The starting design is a 64-residue minibinder that lies along an exposed β-strand of its target, 4-diphosphocytidyl-2-C-methyl-D-erythritol kinase from Synergistota. All structures and binding outcomes here are computed rather than measured.

Starting design: MTFRLRIRTDLNEDEFIKLIVKYVEELAKELGLDGGIVVVEISKTPDELVYEVELEFFSDDDER

Target: MPWQKPGHVFLGRPILTEVIVLEELLISPIKINVTLKVLFQRPDGYHEIISLFWKKKGIEGLTIQPRDSENIGDIIITEGMEISGENILVRTLKWARSKCSNIPPLQICLKKEYPTGSGVGAGSGNAAVLLCWLSDKYGLDIENGPVSRIGADVPFLAGNADLAIVRGLGEKVEPLTGTPDLKWLLVFPRWRSDTSAAYMEIDRSRKNNKTVHRYEVCREEILTIFEKLRSKEKIGLLHNDFLEALSKKHSEYRTAFDIAEKSGSLAWGLSGSGSAIFMMFSDGFSLNNAKQFLDREEWIIKTTELE

A model of the two together, with the target as the first chain:
């Protein structure tokens, strides 16, 4: 068990001029698309959107600490749910190190609590936390760098606004002030949504029945919805262009929306391209009613209250 | 470069992570992959004593 190298006694070591950062749990934000419309497909193949983004404190968190070891650079440890595809924190570290050379080697631990492809931008939230931490500790400039290259939702999630009209791919942020004080549930079904496939379904449907969304109209609709939420007015199902195709595949969405209505939710819908469902409430009694009904649904793998 | 392991251990989570970090450092040195990024993905199995661990090494000049 004890392992020792025979060797050189180091008579002294460099003294750092700054305090080594202690391990700190940093809670990652998520975003909810309260509304979502796909405006058009760009020549480069990406789609322009307009959406009301709402930032919420998530349940995932990071611990970040500098490492003393010189044998390897960064270590990212993830646990929990399966990860498919690229790890956004790798992309974040590569980007940050290209802009800032004084970042020491890091150990980052993340426990995954959200299913991949759930429509809440959990990965982008983790990236945002890391970027903000690096900005605070090492002076990384995240305001003037194009952090949207890390992920489309990162500019919003790393910014200061809790609520915004968002367009482009998710990077063009118009902050709103006066965030409504509402209670939230997120509902995670057992199925996943593939964002690329979701866009292809929109493109296919629009070849036969062209839907034209105009920015000015969509923006005014968002402002109307925002004011209704501030006054705690009942709205019902909120628009999301991805919902039609997804709800045809999964009739359970109608069941969830019926539960939201009969339990007294003010507003509900699909976040992102799915699969997560959100519900907003003016009071805890209505929220608890929804939870009781949702607990009976076998297709739900997780229900989360948000602050 | 990707490595997959199944590890049986009764260590608590903090002790297990420290062990994995030490192993990863030694492996990176042996492979000449120091100075990059390593992603360590830890997954539970139905057997609470057995973990699946995936290591993926990224170099500074990785094409990603």

The binder's second strand and the loop before it pair with target residues G73 to T78 through backbone hydrogen bonds. Binder I37 nestles against target I76, V90 and L93, while E25, on the binder's first helix, forms a salt bridge with target R67. Throughout, residues numbered above 64 are the target's, and the rest are the binder's.

Would D34R be considered an affinity-maturing change? Yes, it is predicted to mature affinity. In the loop before the pairing strand, aspartate rests against target N71, whereas arginine only grazes E70 and N71. Neighbouring G35 gains a backbone hydrogen bond to N71, and removing a negative charge near E70 may also help. This variant becomes the parent sequence.

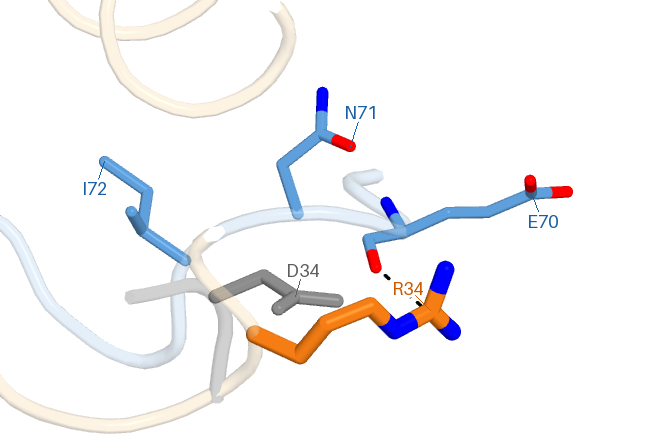
D34R beside target E70, N71 and I72, with the old side chain gray, the new one orange and target residues blue. Throughout, dashed lines are the polar contacts of just the one model drawn; the description keeps to bonds found in a majority of the models.

Would E25I, R34Y, V38N and F57L together disrupt binding to the target? Yes, predicted binding is severely disrupted. The binder has no reliable placement, so there are no new contacts to read. Isoleucine cannot keep E25's salt bridge to R67, and asparagine puts a polar group where V38 meets hydrophobic I72. Either could hurt, but neither is tested alone. The parent sequence stays.

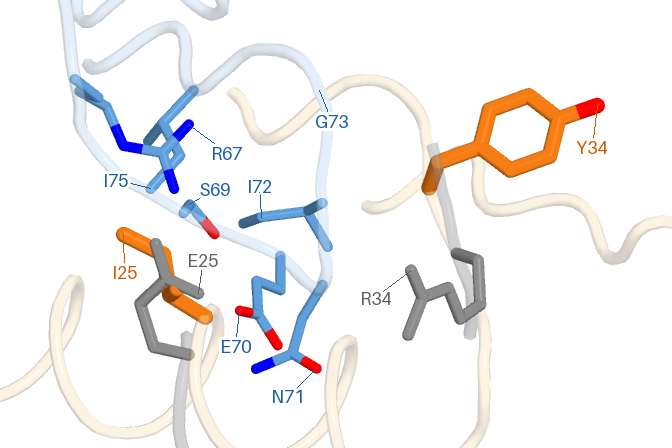
E25I and R34Y laid onto the earlier pose, near target R67, E70, N71 and I72.

Does V38A make this a weaker binder of the target? No, a stronger one, by prediction. Alanine gives up valine's contact with I72 but keeps the strand's backbone bonds to D74 and I76. Meanwhile the helix gains contacts, V24 with I75 and both E25 and K29 with N71, suggesting that a smaller side chain lets it settle closer. The swap is carried forward.

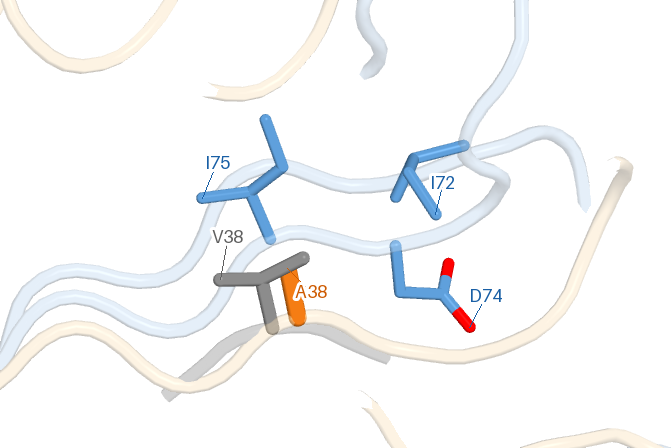
V38A with target I72, D74 and I75.

What do you think: do A28E, K29E, V40A and E54D push affinity up or down? Down, in the model. On the helix, E28 takes up a salt bridge with R67 as E25 loses its own, and E29 loses lysine's contact with N71. On the strand, A40 keeps its backbone bonds but no longer presses against I77. Position 54 stays off the interface. The lost packing and rearranged charges are both plausible causes, and the variant is dropped.

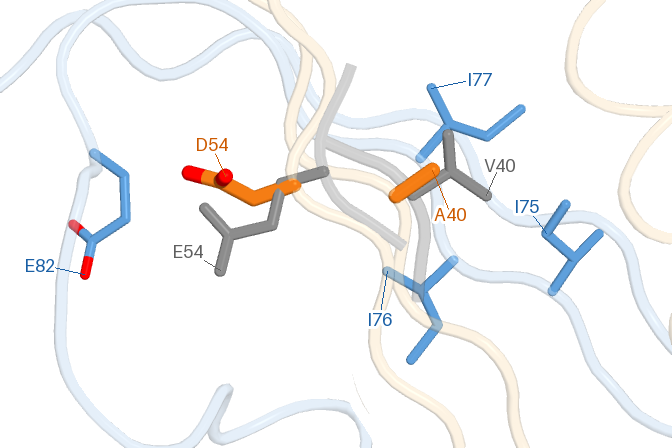
V40A and E54D with target I75, I76, I77 and E82.

Would L33I count as an affinity-maturing swap? No, predicted affinity stays about flat. Both side chains merely brush N71 and I72 from the binder's loop, so moving a branch probably matters little. L33 remains.

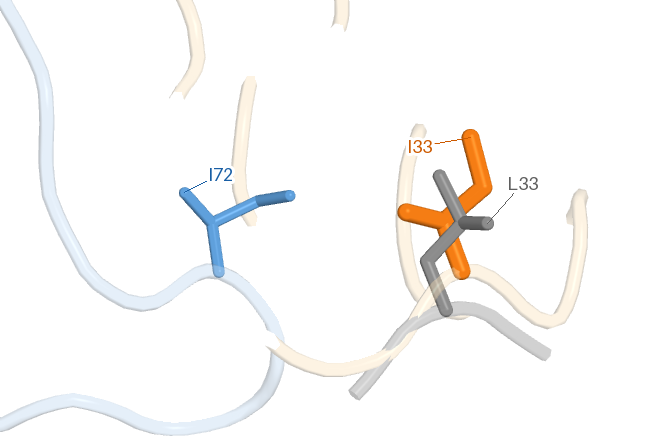
L33I beside target I72.

Would R34S, E41N, E52D and F58L disrupt binding? No, modelled binding looks undisturbed. Positions 34 and 41 touch the target lightly before and after, 52 has no lasting contact, and leucine takes over phenylalanine's place against V90. Gains elsewhere, including a backbone bond from I42 to G80, may offset losses such as V39's contact with I76. None of the swaps is kept.

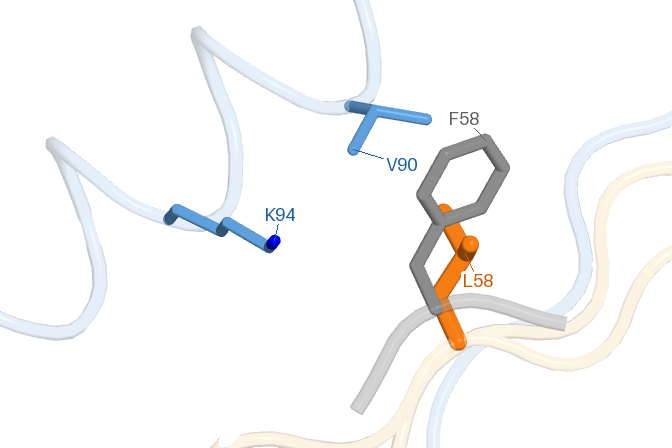
F58L with target V90 and K94.

Do E25R, K29E, G35L and F57L make the binder weaker? Yes, it is predicted to be far weaker. Arginine at 25 leans on I72 but forfeits the R67 salt bridge and the hydrogen bonds to the target's E70 to I72 loop. E29 loosens from N71, L35 loses its backbone bond to that residue, L57 leaves I72, and the binder shifts. A positive charge facing R67 is one likely contributor. The parent sequence is unchanged.

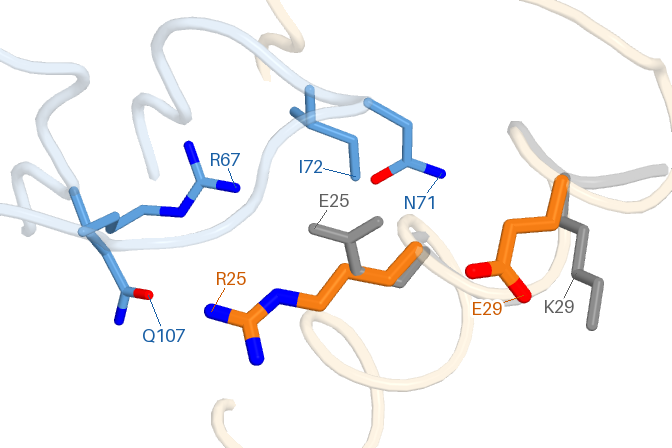
E25R and K29E near target R67, N71, I72 and Q107, with the old binder laid onto the new pose.

Which way would you expect E13G, L33D, E41Y and S59A to move affinity? Sharply down, the prediction says. Y41 lies against T78 and I83 more fully than glutamate does, but G13 loses touch with the target and A59 loses a backbone hydrogen bond to K94. The pose moves, and E25 parts from E70. D33 still only skims the target, though its charge may suit that acidic neighbourhood poorly. This variant is also set aside.

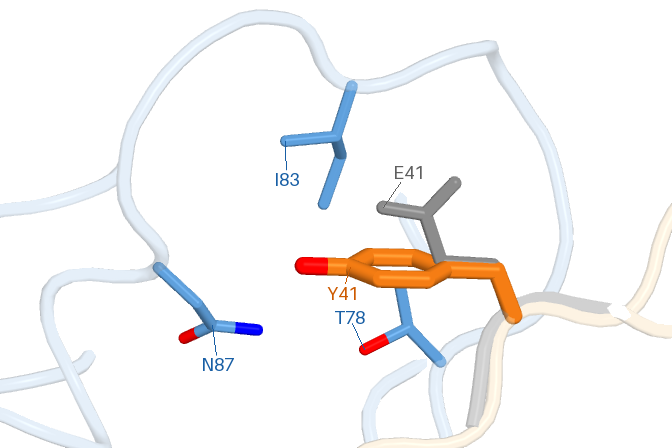
E41Y near target T78, I83 and N87, with the old binder laid onto the new pose.

Is E13K an affinity-maturing change? No, computed affinity stays essentially level. This helix position trades a like charge near target E79 for a salt bridge with it, which looks favorable. Perhaps water competes for both charges and leaves little net gain. The parent sequence keeps E13.

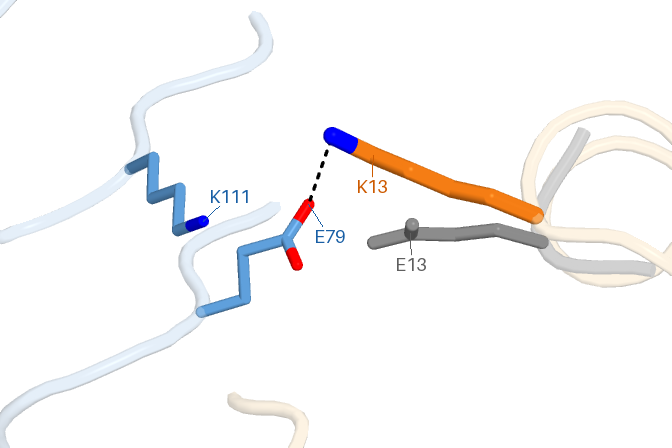
E13K with target E79 and K111.

Would E25D disrupt binding? No, predicted binding looks much the same. The shorter aspartate loses the hydrogen bonds to the target loop yet still pairs with R67, and E13 gains a salt bridge to K111. This suggests that the charge at 25 matters more than its hydrogen-bond network. E25 stays.

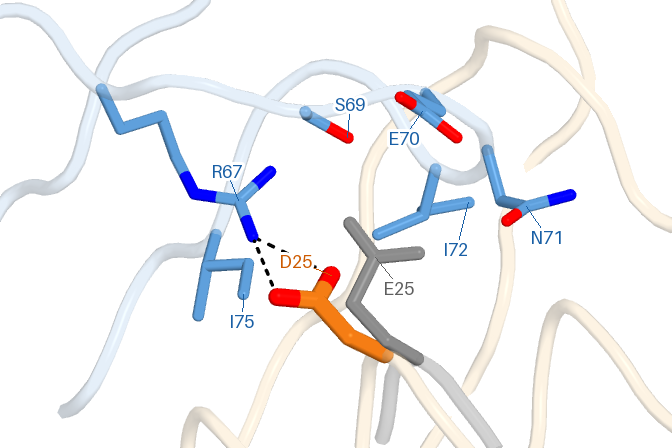
E25D with target R67, S69, E70, N71 and I72.

Do E13R, E26A, P46D and F58I make a weaker binder? No, a stronger one is predicted. R13 replaces the repulsion near E79 with packing and a salt bridge, and I58 keeps the third strand against V90. Positions 26 and 46 have no steady contact either way. Since lysine makes the same bridge without clear benefit, the contacts do not fully explain the gain. All four swaps enter the parent sequence.

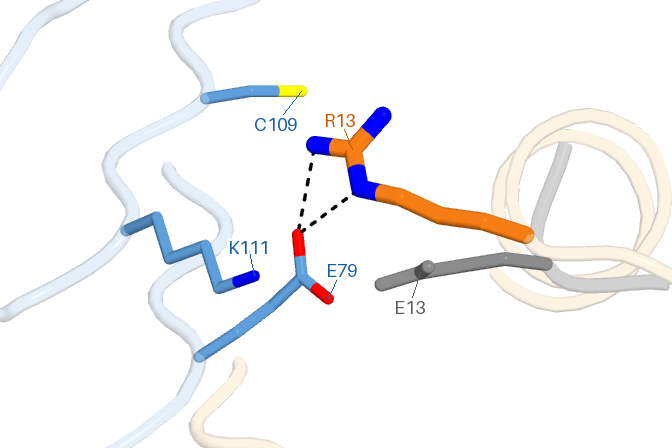
E13R with target E79, C109 and K111.

In your view, do A28L, A38W, V39A and S59W send affinity up or down? Far down, as modelled. L28 still meets I72, A39 remains marginal, and W59 loses serine's light touch on K94. W38 keeps the backbone pairing and reaches I75, but E25 loses its hold on E70. Added bulk at 28 and 38 may crowd the helix, which would fit the benefit of V38A. The swaps are discarded.

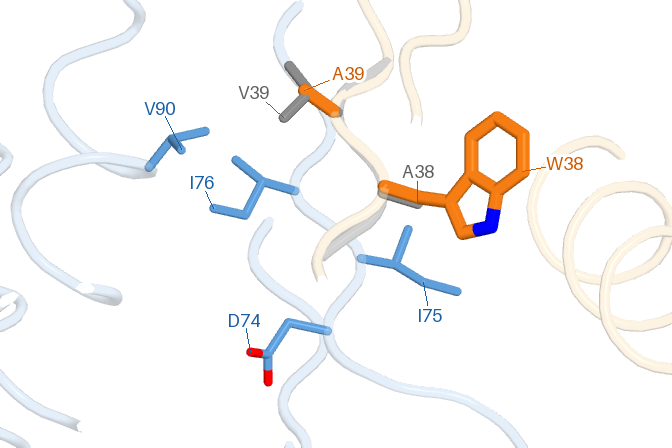
A38W and V39A near target D74, I75, I76 and V90, with the old binder laid onto the new pose.

Would S59M mature affinity? No, expected affinity hardly moves. Where this loop serine grazes K94, methionine lies against I72. Binder A28 loses its own contact with I72, so one contact may simply replace another. S59 is retained.

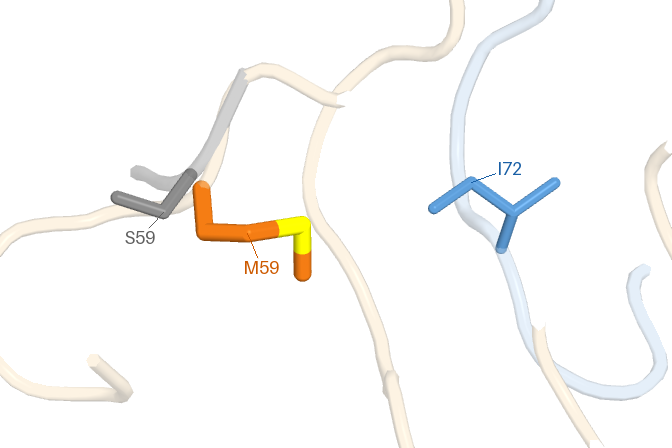
S59M beside target I72.

Would K29R, R34K, E41N and S59P disrupt binding? No, it looks undisturbed in the model. K34 and N41 turn glancing contacts into hydrogen bonds with N71 and T78 respectively, and D61 gains a salt bridge to K94. Positions 29 and 59 stay peripheral. The new polar bonds may only repay the cost of displacing water. The parent sequence stands.

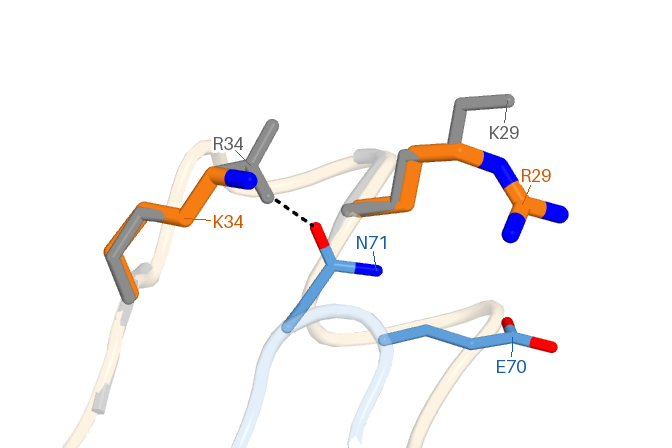
R34K and K29R with target E70 and N71.

The best design carries E13R, E26A, D34R, V38A, P46D and F58I. It is predicted to bind far better than the start, with a confidently modelled interface.

Final design: MTFRLRIRTDLNRDEFIKLIVKYVEALAKELGLRGGIAVVEISKTDDELVYEVELEFISDDDER

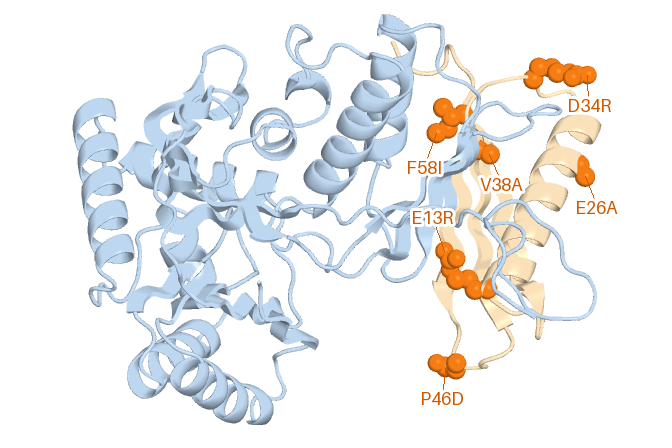
The final complex, with the target pale blue, the binder pale orange and side chains that differ from the start as orange spheres.

Against this target, the predictions favor a binder whose backbone, from G35 to I42, pairs with the exposed strand and its flanking loops. Hydrophobic side chains support that pairing: I37 on I76, V90 and L93; I17, V40 and I42 on I77; V21 and V24 on I75; and A28 and F57 on I72. Position 58 can cover V90 with phenylalanine, leucine or isoleucine.

They also favor a small residue at 38, an acidic one at 25 facing R67, and arginine over aspartate at 34, where serine and lysine also seem tolerated. Arginine at 13 complements E79, though its own contribution is uncertain, and extra polar contacts at the rim add little. The changes to avoid, each seen only alongside other swaps, are losing the acid at 25, enlarging 28, 35 or 38, placing an acid at 29 or 33, and trimming the hydrophobic side chains at 40 and 57.